Redesigning an antibody Fv against a HicB-like antitoxin

Our target is a bacterial protein containing a HicB-like antitoxin domain, and the sequence here may be just that domain. The site spans a stretch of beta sheet, the neighboring helix and nearby loops, where many glutamates surround exposed hydrophobic side chains.

Here is the target: MKLSVVLERSEEGGYSVFVPSLPGCISEGETKEEALENIREAIQLYLEPVEDDMGFGPNAEIAELAL

And here is the starting antibody Fv: VH: EVQLVESGGGLVQPGGSLRLSCAASGFTSHILLMNWVRQAPGKGLEWVGEINNRINGYTTHYAESVKGRFTISRDDSKNSLYLQMNSLKTEDTAVYYCARRPPPFFVHTSKRSQEVPWGQGTTVTVSS VL: DIVMTQTPLSLSVTPGQPASISCKSSQSLQFARGRYQLNWVLQKPGQSPQRLIYEASNRASGVPDRFSGSGSGTDFTLKISRVEAEDVGVYYCMQTLRPATFGQGTKLEIK

The predicted pose of the binder on its target:
């Protein structure tokens, strides 16, 4: 899967980075490479399902889609 | 080192207004959320409100006890956070702190951006 | 709002002895697998609050290793392996999954 990210230079030479298609998915780094590595990890955390947020009823069905 | 300094506290009468400021110095990240937290005399810490970063549209949230009376703003070009307090009540008497926190899904590979510094506080006294 | 409940509200500890503080949240603080938005904050007498623990178990910079945090879901614990005189103050748990809320505080005193 490919996602577009936006890098913005921070005043002291670092970078902020966010994912326009994933609201609230934001990171930063001292370099572009670090910022890109960090946002990749943030995307994985953002998309990972967590058990505590999954309160399904008795009639719910879980399906998986390959993307 | 990031240092936060609150200012603008003082004595006001009920129904009055006061504007607090929080200035940051040193290296600071503009993607952090900014918060106001207060502590009434002899009481615990109480969250007052927060303002999001520019990327998330500077959205604000307030504690129910202050909603409609307090307004938070930030000026990233001055590394500053503001609290406009209107219609003040005696129960608003407290030391007011500013603090920062990372966004919920923020990856912490830089220790600088993982820190949540607290300011020294500014005292607001609301009494007749 | 996420309600945070601390126990005990007061501790009196002999120097060198361990201390333990419990924090319960009204809902899970998980934001990712094995990751929780739970912080421990210490306010020493006459000082502003300072962060001790973030994400339930990580010590903030400069915090001695006698402090440790643990827990998951809604149940969290702060432990001090050997209490020292400079550890006196009020300890708060604080969640940051939503707009922040604090426990009532636990006052630690030296016996």
């Amino acid at each position: 899967m490919k996602l577009s990210v936006v890098l913005e230079r921070s005043e002291e030479g670092g970078y902020s980075v966010f994912v326009p298609s994933l609201p609230g998915c934001i990171s930063e780094g001292e370099t572009k490479e670090e910022a890109l590595e960090n946002i990749r990890e943030a995307i994985q955390l953002y998309l990972e399902p967590v058990e505590d947020d999954m309160g399904f009823g008795p009639n719910a069905e879980i399906a998986e889609l390959a993307l | 080192e990031v240092q936060l300094v609150e200012s603008g506290g003082g004595l006001v009468q009920p129904g009055g207004s006061l504007r607090l400021s929080c200035a940051a110095s040193g290296f600071t990240s503009h993607i952090l959320l900014m918060n106001w937290v207060r502590q009434a005399p002899g009481k615990g810490l109480e969250w007052v409100g927060e303002i999001n970063n520019r990327i998330n549209g500077y959205t604000t949230h307030y504690a129910e006890s202050v909603k409609g009376r307090f307004t938070i703003s930030r000026d990233d070009s001055k590394n500053s956070l503001y609290l406009q307090m209107n219609s003040l009540k005696t129960e608003d008497t407290a030391v007011y702190y500013c603090a920062r926190r990372p966004p919920p899904f923020f990856v912490h590979t830089s220790k600088r951006s993982q820190e949540v510094p607290w300011g020294q506080g500014t005292t607001v006294t609301v009494s007749s | 709002d996420i309600v945070m409940t601390q126990t005990p509200l007061s501790l009196s500890v002999t120097p060198g002895q361990p201390a333990s503080i419990s924090c319960k949240s009204s809902q899970s603080l998980q934001f990712a697998r094995g990751r929780y938005q739970l912080n421990w904050v210490l306010q020493k007498p006459g000082q502003s609050p300072q962060r001790l623990i973030y994400e339930a178990s990580n010590r903030a910079s400069g915090v001695p290793d006698r402090f440790s945090g643990s827990g998951s879901g809604t149940d969290f614990t702060l432990k001090i392996s050997r209490v020292e005189a400079e550890d006196v103050g009020v300890y708060y748990c604080m969640q940051t999954l939503r707009p922040a809320t604090f426990g009532q505080g636990t006052k630690l005193e030296i016996k």

Residues are numbered sequentially along each chain, not by an antibody convention. Every structure and every effect on binding described here is computed, not measured. We compare each mutant with the baseline, the best design so far.

1. We begin with serine in place of heavy-chain Val107, phenylalanine in place of light-chain Ser28, serine in place of light-chain Arg33 and lysine in place of light-chain Arg35. This is predicted to be deleterious. In the baseline, Val107 rests against Asn38, Glu41 and Ala42 of the target helix, Ser28 hydrogen-bonds to target Asp52, and Arg33 forms a salt bridge with target Glu48. The mutant cannot be placed reliably on the target, so we cannot tell which loss matters.

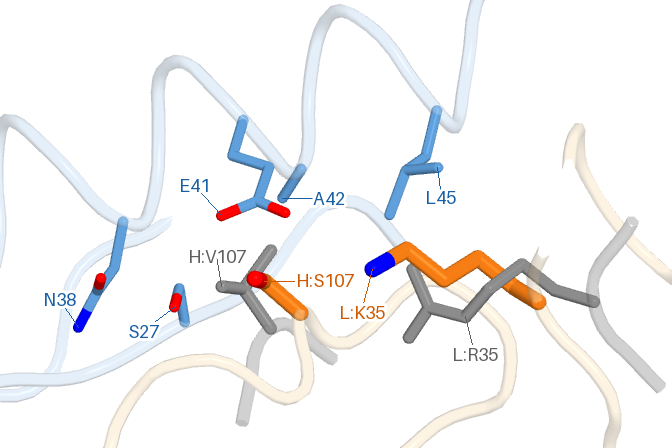
Serine in place of heavy-chain Val107 and lysine in place of light-chain Arg35, with old side chains gray, new ones orange, and target residues including Asn38, Glu41 and Leu45 blue. In every panel, a dashed line is a polar contact in that particular model; the text goes by what most predictions agree on, which may be fewer bonds.

2. Next come asparagine in place of heavy-chain Ser113, tyrosine in place of light-chain Arg33 and valine in place of light-chain Arg35. They are predicted to destabilize the complex. Ser113 normally hydrogen-bonds to target Glu28, and losing both arginines removes positive charge facing an acidic surface. Either could matter, but no dependable structure emerges.

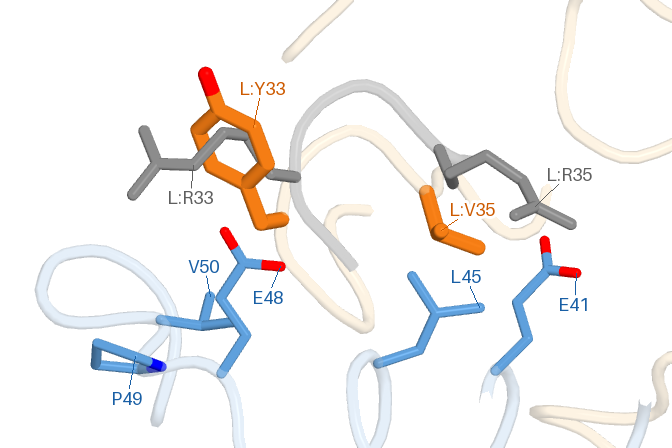
Tyrosine in place of light-chain Arg33 and valine in place of light-chain Arg35, near target Glu41, Leu45 and Glu48.

3. Serine in place of heavy-chain Asn52, serine in place of heavy-chain Pro102 and tyrosine in place of light-chain Arg35 are together predicted to be neutral. Neither heavy-chain position holds a lasting contact, before or after. The tyrosine lies against target Leu45, which the arginine only grazes, but there is no net gain, and we keep the starting design.

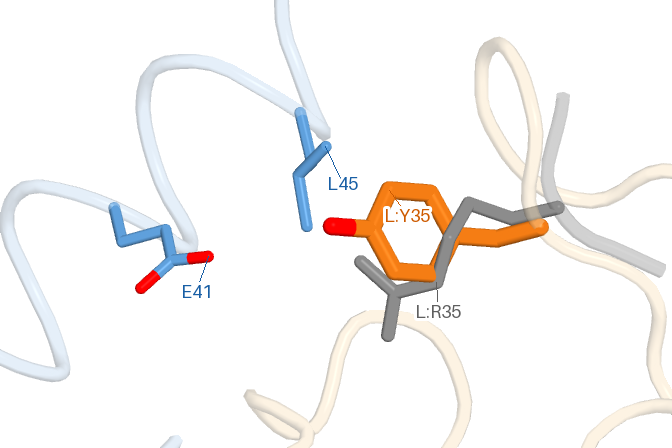
Tyrosine in place of light-chain Arg35, beside target Glu41 and Leu45.

4. Now take glutamine in place of heavy-chain Ile31, histidine in place of heavy-chain Val107 and asparagine in place of light-chain Gln30. The mutant is predicted to be deleterious. In the baseline, Ile31 leans on target Ile26 and Glu28, and Gln30 on target Val50 and Asp52. The new arrangement is uncertain, but polar replacements for isoleucine and valine plausibly spoil their packing.

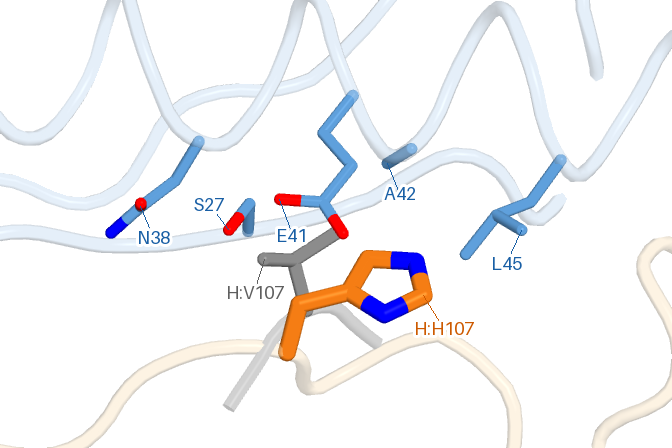
Histidine in place of heavy-chain Val107, overlaid on the baseline pose near target Asn38, Glu41 and Ala42.

5. Histidine in place of heavy-chain Phe27, lysine in place of heavy-chain Arg54 and glycine in place of light-chain Arg35 are predicted to destabilize the complex. The original Phe27 sits against target Glu12, while Arg54 pairs with target Glu8. Lysine keeps the charge but has less reach, which may matter, although we have no trustworthy structure to check.

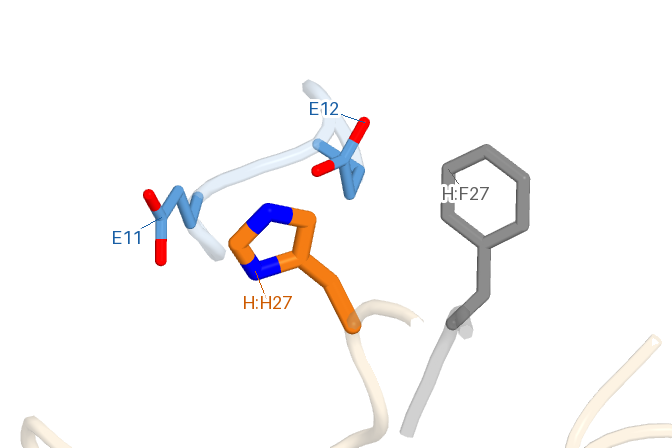
Histidine in place of heavy-chain Phe27, overlaid on the baseline pose near target Glu11 and Glu12.

6. Here we have valine in place of heavy-chain Asn53, histidine in place of heavy-chain Ser113 and histidine in place of light-chain Arg33. The combination is predicted to be deleterious. Its binding mode is unresolved, but histidine, mostly uncharged at neutral pH, probably cannot reproduce the arginine's salt bridge to target Glu48. It may also be too bulky where the serine meets target Glu28.

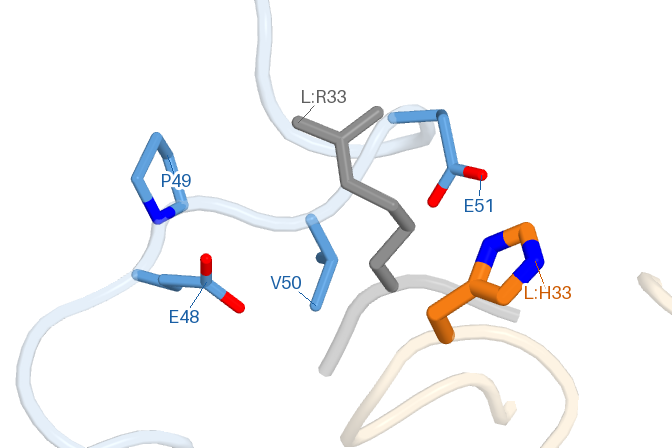
Histidine in place of light-chain Arg33, near target Glu48, Pro49 and Val50.

7. In the heavy chain alone, tyrosine in place of Arg54, tryptophan in place of Ile55 and histidine in place of Val107 are predicted to destabilize the complex. Target Glu8 loses its charged partner, and rings replace the compact side chains that meet target Phe18, Ile26 and the helix. Crowding is a reasonable guess, though the mutant finds no convincing placement.

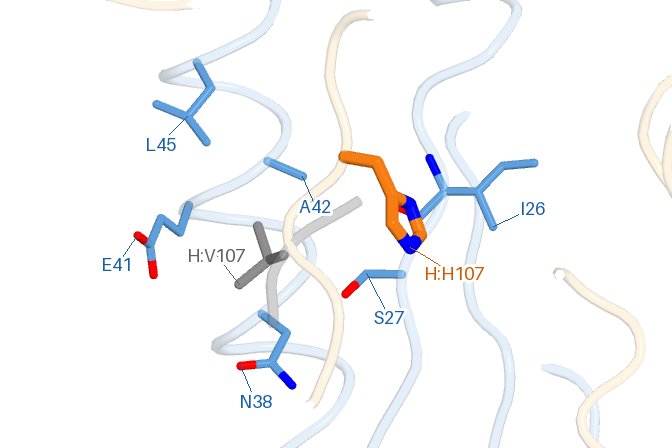
Histidine in place of heavy-chain Val107, superimposed on the baseline pose with target Ile26, Asn38 and Ala42.

8. Consider glycine in place of heavy-chain Asn52, tyrosine in place of light-chain Phe31 and lysine in place of light-chain Arg33. This is predicted to be beneficial, and it becomes the baseline. The contacts do not explain why. Position 52 still has no lasting partner, and either ring only brushes target Val50. The lysine keeps a positive charge against target Glu48 but lacks the salt bridge.

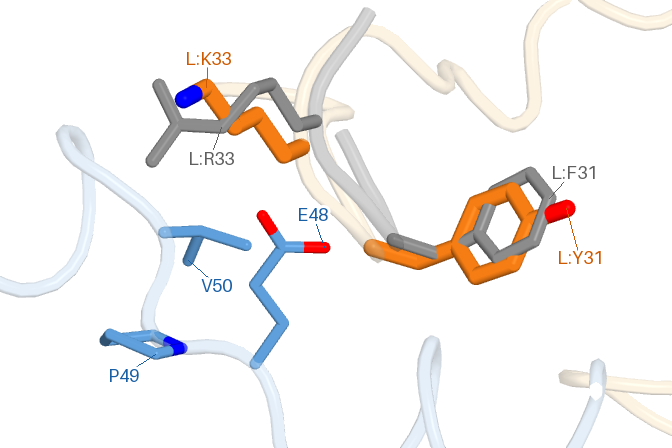
Lysine in place of light-chain Arg33 and tyrosine in place of light-chain Phe31, near target Glu48 and Val50.

9. The heavy chain now receives arginine in place of His30, tryptophan in place of Arg101 and serine in place of His108. These changes are predicted to stabilize the complex greatly, and we carry them forward. None of the old residues engages the target steadily, nor does the tryptophan. Arg30, however, forms salt bridges with target Glu11 and Glu12, and Ser108 settles against target Glu28. Main-chain hydrogen bonds also appear, joining heavy-chain Val107 to target Ile26 and heavy-chain Thr109 to target Glu28. The small serine may let this loop, CDR-H3, approach closely enough to pair with the target strand, although no change is tested alone.

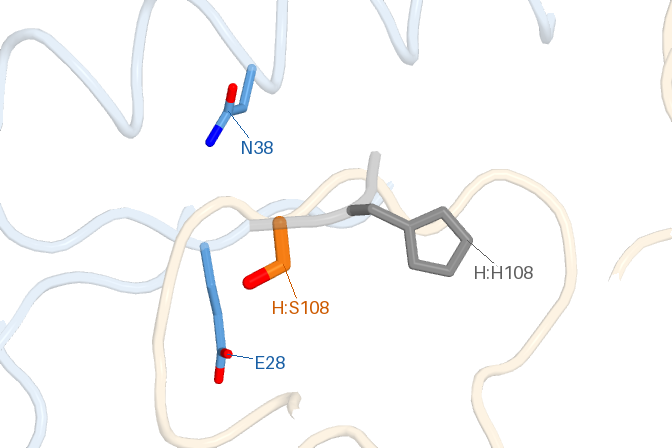
Serine in place of heavy-chain His108, beside target Glu28 and Asn38.

10. We turn to glutamate in place of heavy-chain Met34, tyrosine in place of heavy-chain Arg112, and glycine in place of both light-chain Gln37 and Pro99. The set is predicted to be beneficial and gives us a new baseline. Only position 112 has steady contacts. The arginine's salt bridge to target Glu28 and hydrogen bond to the backbone of target Gly13 give way to tyrosine packing against target Glu12. So a salt bridge can be expendable even here, though the gain might come from the other changes reshaping the loops.

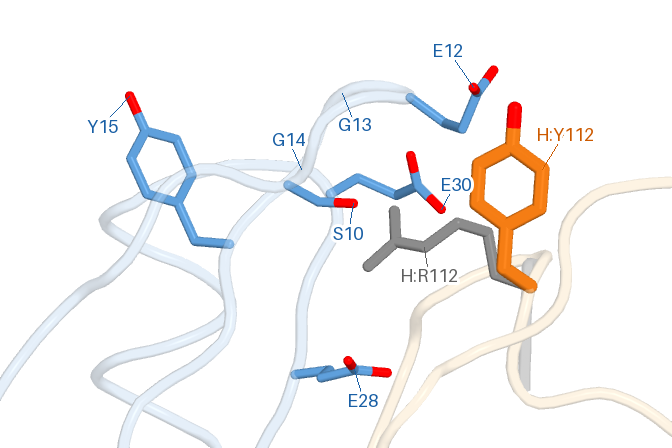
Tyrosine in place of heavy-chain Arg112, among target Glu12, Gly13, Glu28 and Glu30.

11. Leucine in place of heavy-chain Ile55, arginine in place of heavy-chain Ser108 and histidine in place of light-chain Gln30 are predicted to be strongly deleterious. Leucine still covers target Phe18 and Ile26, and histidine even adds a hydrogen bond to target Asp53. But the arginine leaves target Glu28, and its neighbors lose their hold: Thr109 its main-chain pairing, Lys111 its backbone bond to target Glu30, and Tyr112 its contact with target Glu12. This suggests that a long side chain at 108 displaces the loop, however suitable its charge.

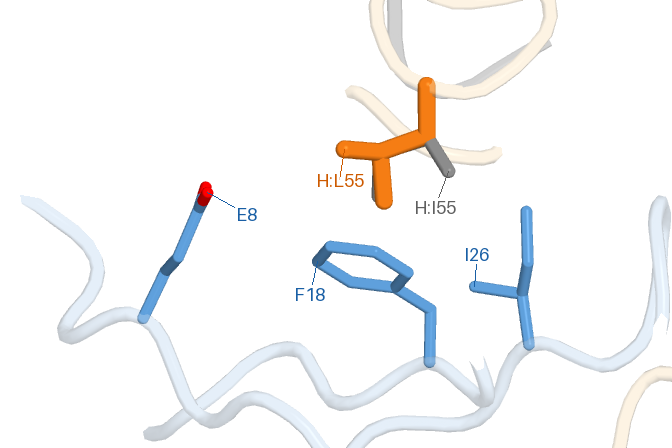
Leucine in place of heavy-chain Ile55, near target Glu8, Phe18 and Ile26.

12. The next heavy-chain changes are tyrosine in place of Phe27, arginine in place of Ile31 and glutamine in place of Thr109. They are predicted to destabilize the complex. Tyrosine preserves the contact with target Glu12, and arginine gains a salt bridge to target Glu8 and a hydrogen bond to target Ser16. Glutamine still bonds to target Asn38, but no longer to target Glu34 or the Glu28 backbone, and heavy-chain Lys111 and Tyr112 again lose contacts. The new interactions apparently cannot repay a loosened CDR-H3.

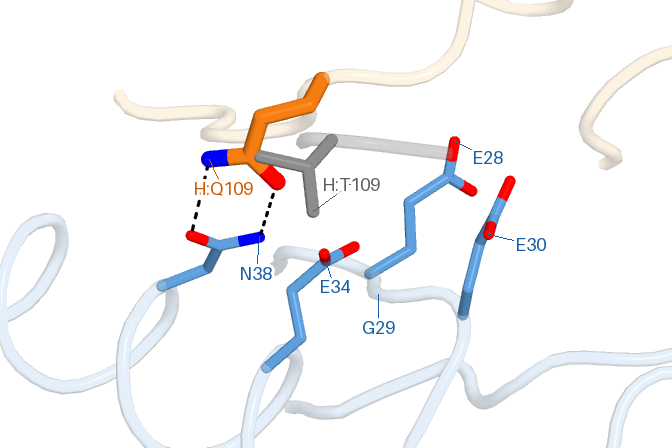
Glutamine in place of heavy-chain Thr109, near target Glu28, Glu34 and Asn38.

13. With methionine in place of heavy-chain Phe106, leucine in place of heavy-chain Thr109 and tryptophan in place of light-chain Tyr31, the mutant is predicted to be severely deleterious. Phenylalanine spreads across target Ile26, Ser27 and Glu28, whereas methionine just reaches Ile26. Leucine lacks threonine's hydroxyl and holds no lasting contact, and neither does the tryptophan. Heavy-chain Val107 also loses its main-chain bond, which in this baseline goes to target Glu28. The loop seems to be peeling off the strand.

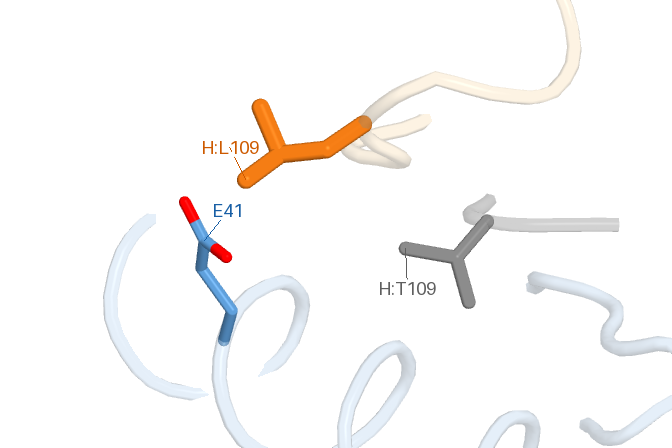
Leucine in place of heavy-chain Thr109, with the baseline binder overlaid on the new pose and target Glu41 drawn.

14. Now we try histidine in place of heavy-chain Val107, histidine in place of heavy-chain Ser113 and tryptophan in place of light-chain Lys33. This is predicted to destabilize the complex sharply. The lysine only skims the target in the baseline, so suspicion falls more on the rings replacing small residues at the target helix and Glu28. Without a reliable structure, that remains an inference.

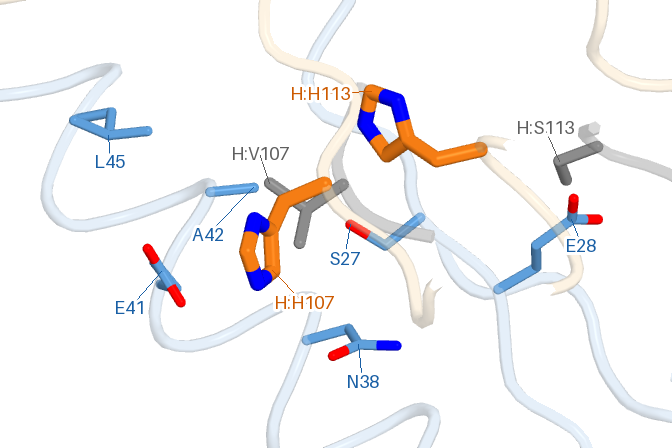
Histidine in place of both heavy-chain Val107 and Ser113, near target Glu28, Asn38 and Ala42.

15. This mutant has glycine in place of heavy-chain Arg30, glutamate in place of heavy-chain Lys111, phenylalanine in place of heavy-chain Val116 and leucine in place of light-chain Tyr31. It is predicted to be highly deleterious. Glycine cannot keep the salt bridge to target Glu11, and the glutamate brings negative charge to a position beside target Glu30. Lost attraction and added repulsion are likely causes, though the geometry is undetermined.

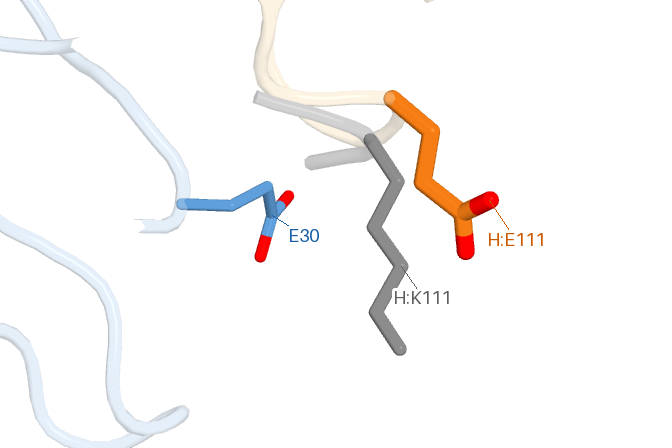
Glutamate in place of heavy-chain Lys111, beside target Glu30.

16. Tryptophan in place of Ile55, asparagine in place of Val107 and histidine in place of Lys111, all heavy-chain changes, are predicted to be deleterious. Tryptophan still meets target Phe18 and Ile26, and histidine adds a hydrogen bond to target Glu30. Asparagine keeps the main-chain pairing and gains hydrogen bonds, but gives up packing on target Glu41 and Ala42. Polar groups must shed water to bind, so the new bonds may be worth less than valine's nonpolar fit.

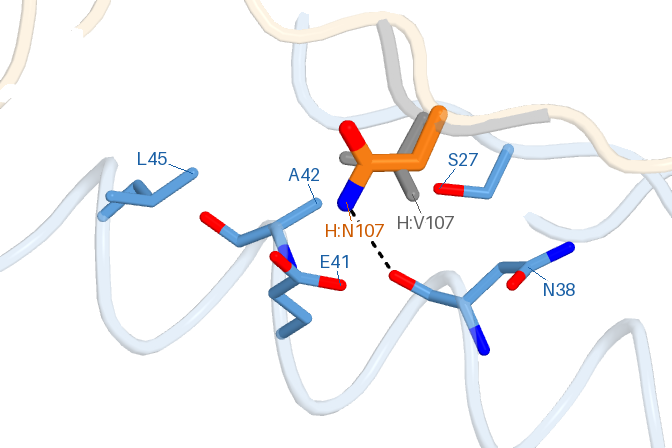
Asparagine in place of heavy-chain Val107, near target Ser27, Asn38, Glu41 and Ala42.

17. Staying in the heavy chain, we put methionine in place of Ile55, tyrosine in place of Val107 and asparagine in place of Ser113. Together they are predicted to destabilize the complex greatly. No credible binding mode emerges. Tyrosine may be too large for valine's seat on the target helix, but disturbed contacts with target Phe18, Ile26 and Glu28 could contribute too.

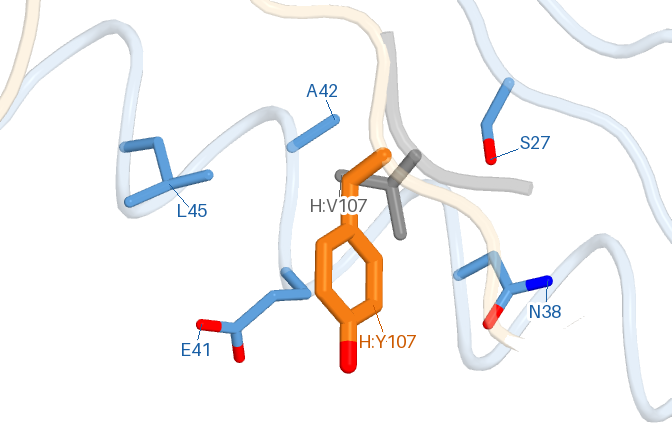
Tyrosine in place of heavy-chain Val107, near target Asn38, Ala42 and Leu45.

18. Here the heavy chain carries leucine in place of Phe105, proline in place of Ser108, glycine in place of Lys111 and tryptophan in place of Tyr112. The result is predicted to be strongly deleterious. Leucine retains target Tyr46 but loses Leu45, proline leaves target Glu28, and positions 111 and 112 disengage. Heavy-chain Val107 and Thr109 both lose their main-chain bonds to target Glu28, perhaps because proline constrains the backbone between them.

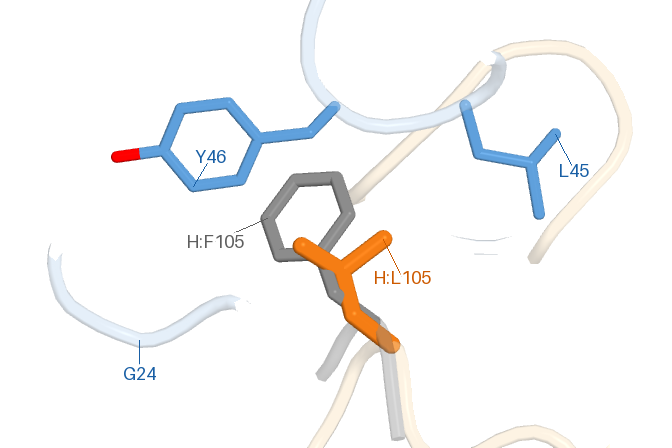
Leucine in place of heavy-chain Phe105, near target Gly24, Leu45 and Tyr46.

The best design overall is mutant 10, which has a confidently modelled interface and is predicted to bind far better than the start. It accumulates the changes of mutants 8, 9 and 10: heavy-chain Arg30, Glu34, Gly52, Trp101, Ser108 and Tyr112, and light-chain Tyr31, Lys33, Gly37 and Gly99.

Its sequence is: VH: EVQLVESGGGLVQPGGSLRLSCAASGFTSRILLENWVRQAPGKGLEWVGEIGNRINGYTTHYAESVKGRFTISRDDSKNSLYLQMNSLKTEDTAVYYCARWPPPFFVSTSKYSQEVPWGQGTTVTVSS VL: DIVMTQTPLSLSVTPGQPASISCKSSQSLQYAKGRYGLNWVLQKPGQSPQRLIYEASNRASGVPDRFSGSGSGTDFTLKISRVEAEDVGVYYCMQTLRGATFGQGTKLEIK

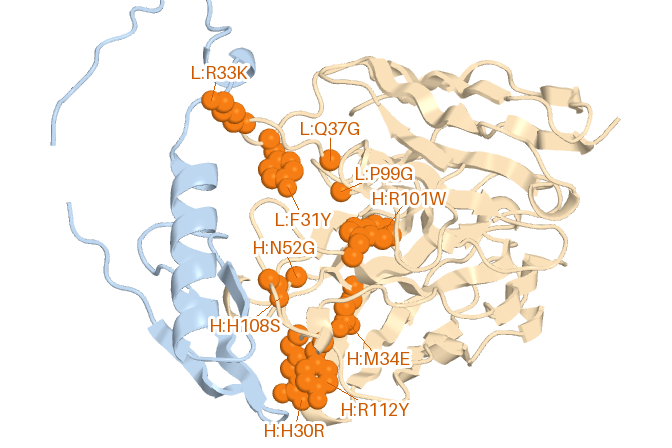
The whole final complex, with the target pale blue, the binder pale orange and side chains that differ from the start as orange spheres.

So what does this target want? Above all, the predictions favor a heavy-chain CDR-H3 that pairs its backbone with target Glu28. That loop does best with phenylalanines at 105 and 106 covering helix and strand, a compact nonpolar valine at 107, a small serine at 108, and hydroxyls at 109 and 113 for hydrogen bonding.

Around this core, the favored design sets heavy-chain Ile31 and Ile55 against the sheet near target Ile26, heavy-chain Arg30 and Arg54 opposite target Glu11 and Glu8, and aromatic rings at heavy-chain 27 and 112 against target Glu12. Light-chain Ser28, Gln30, Ala32 and Arg35 cover the stretch from target Glu41 to Asp52.

Because changes always come in groups, each preference is an inference. Still, the predictions argue against polar or bulky residues at heavy-chain 107, a long side chain or proline at 108, larger residues at 109 or 113, and negative charge beside target Glu30. They also warn against gaining a side-chain contact at the expense of the backbone pairing.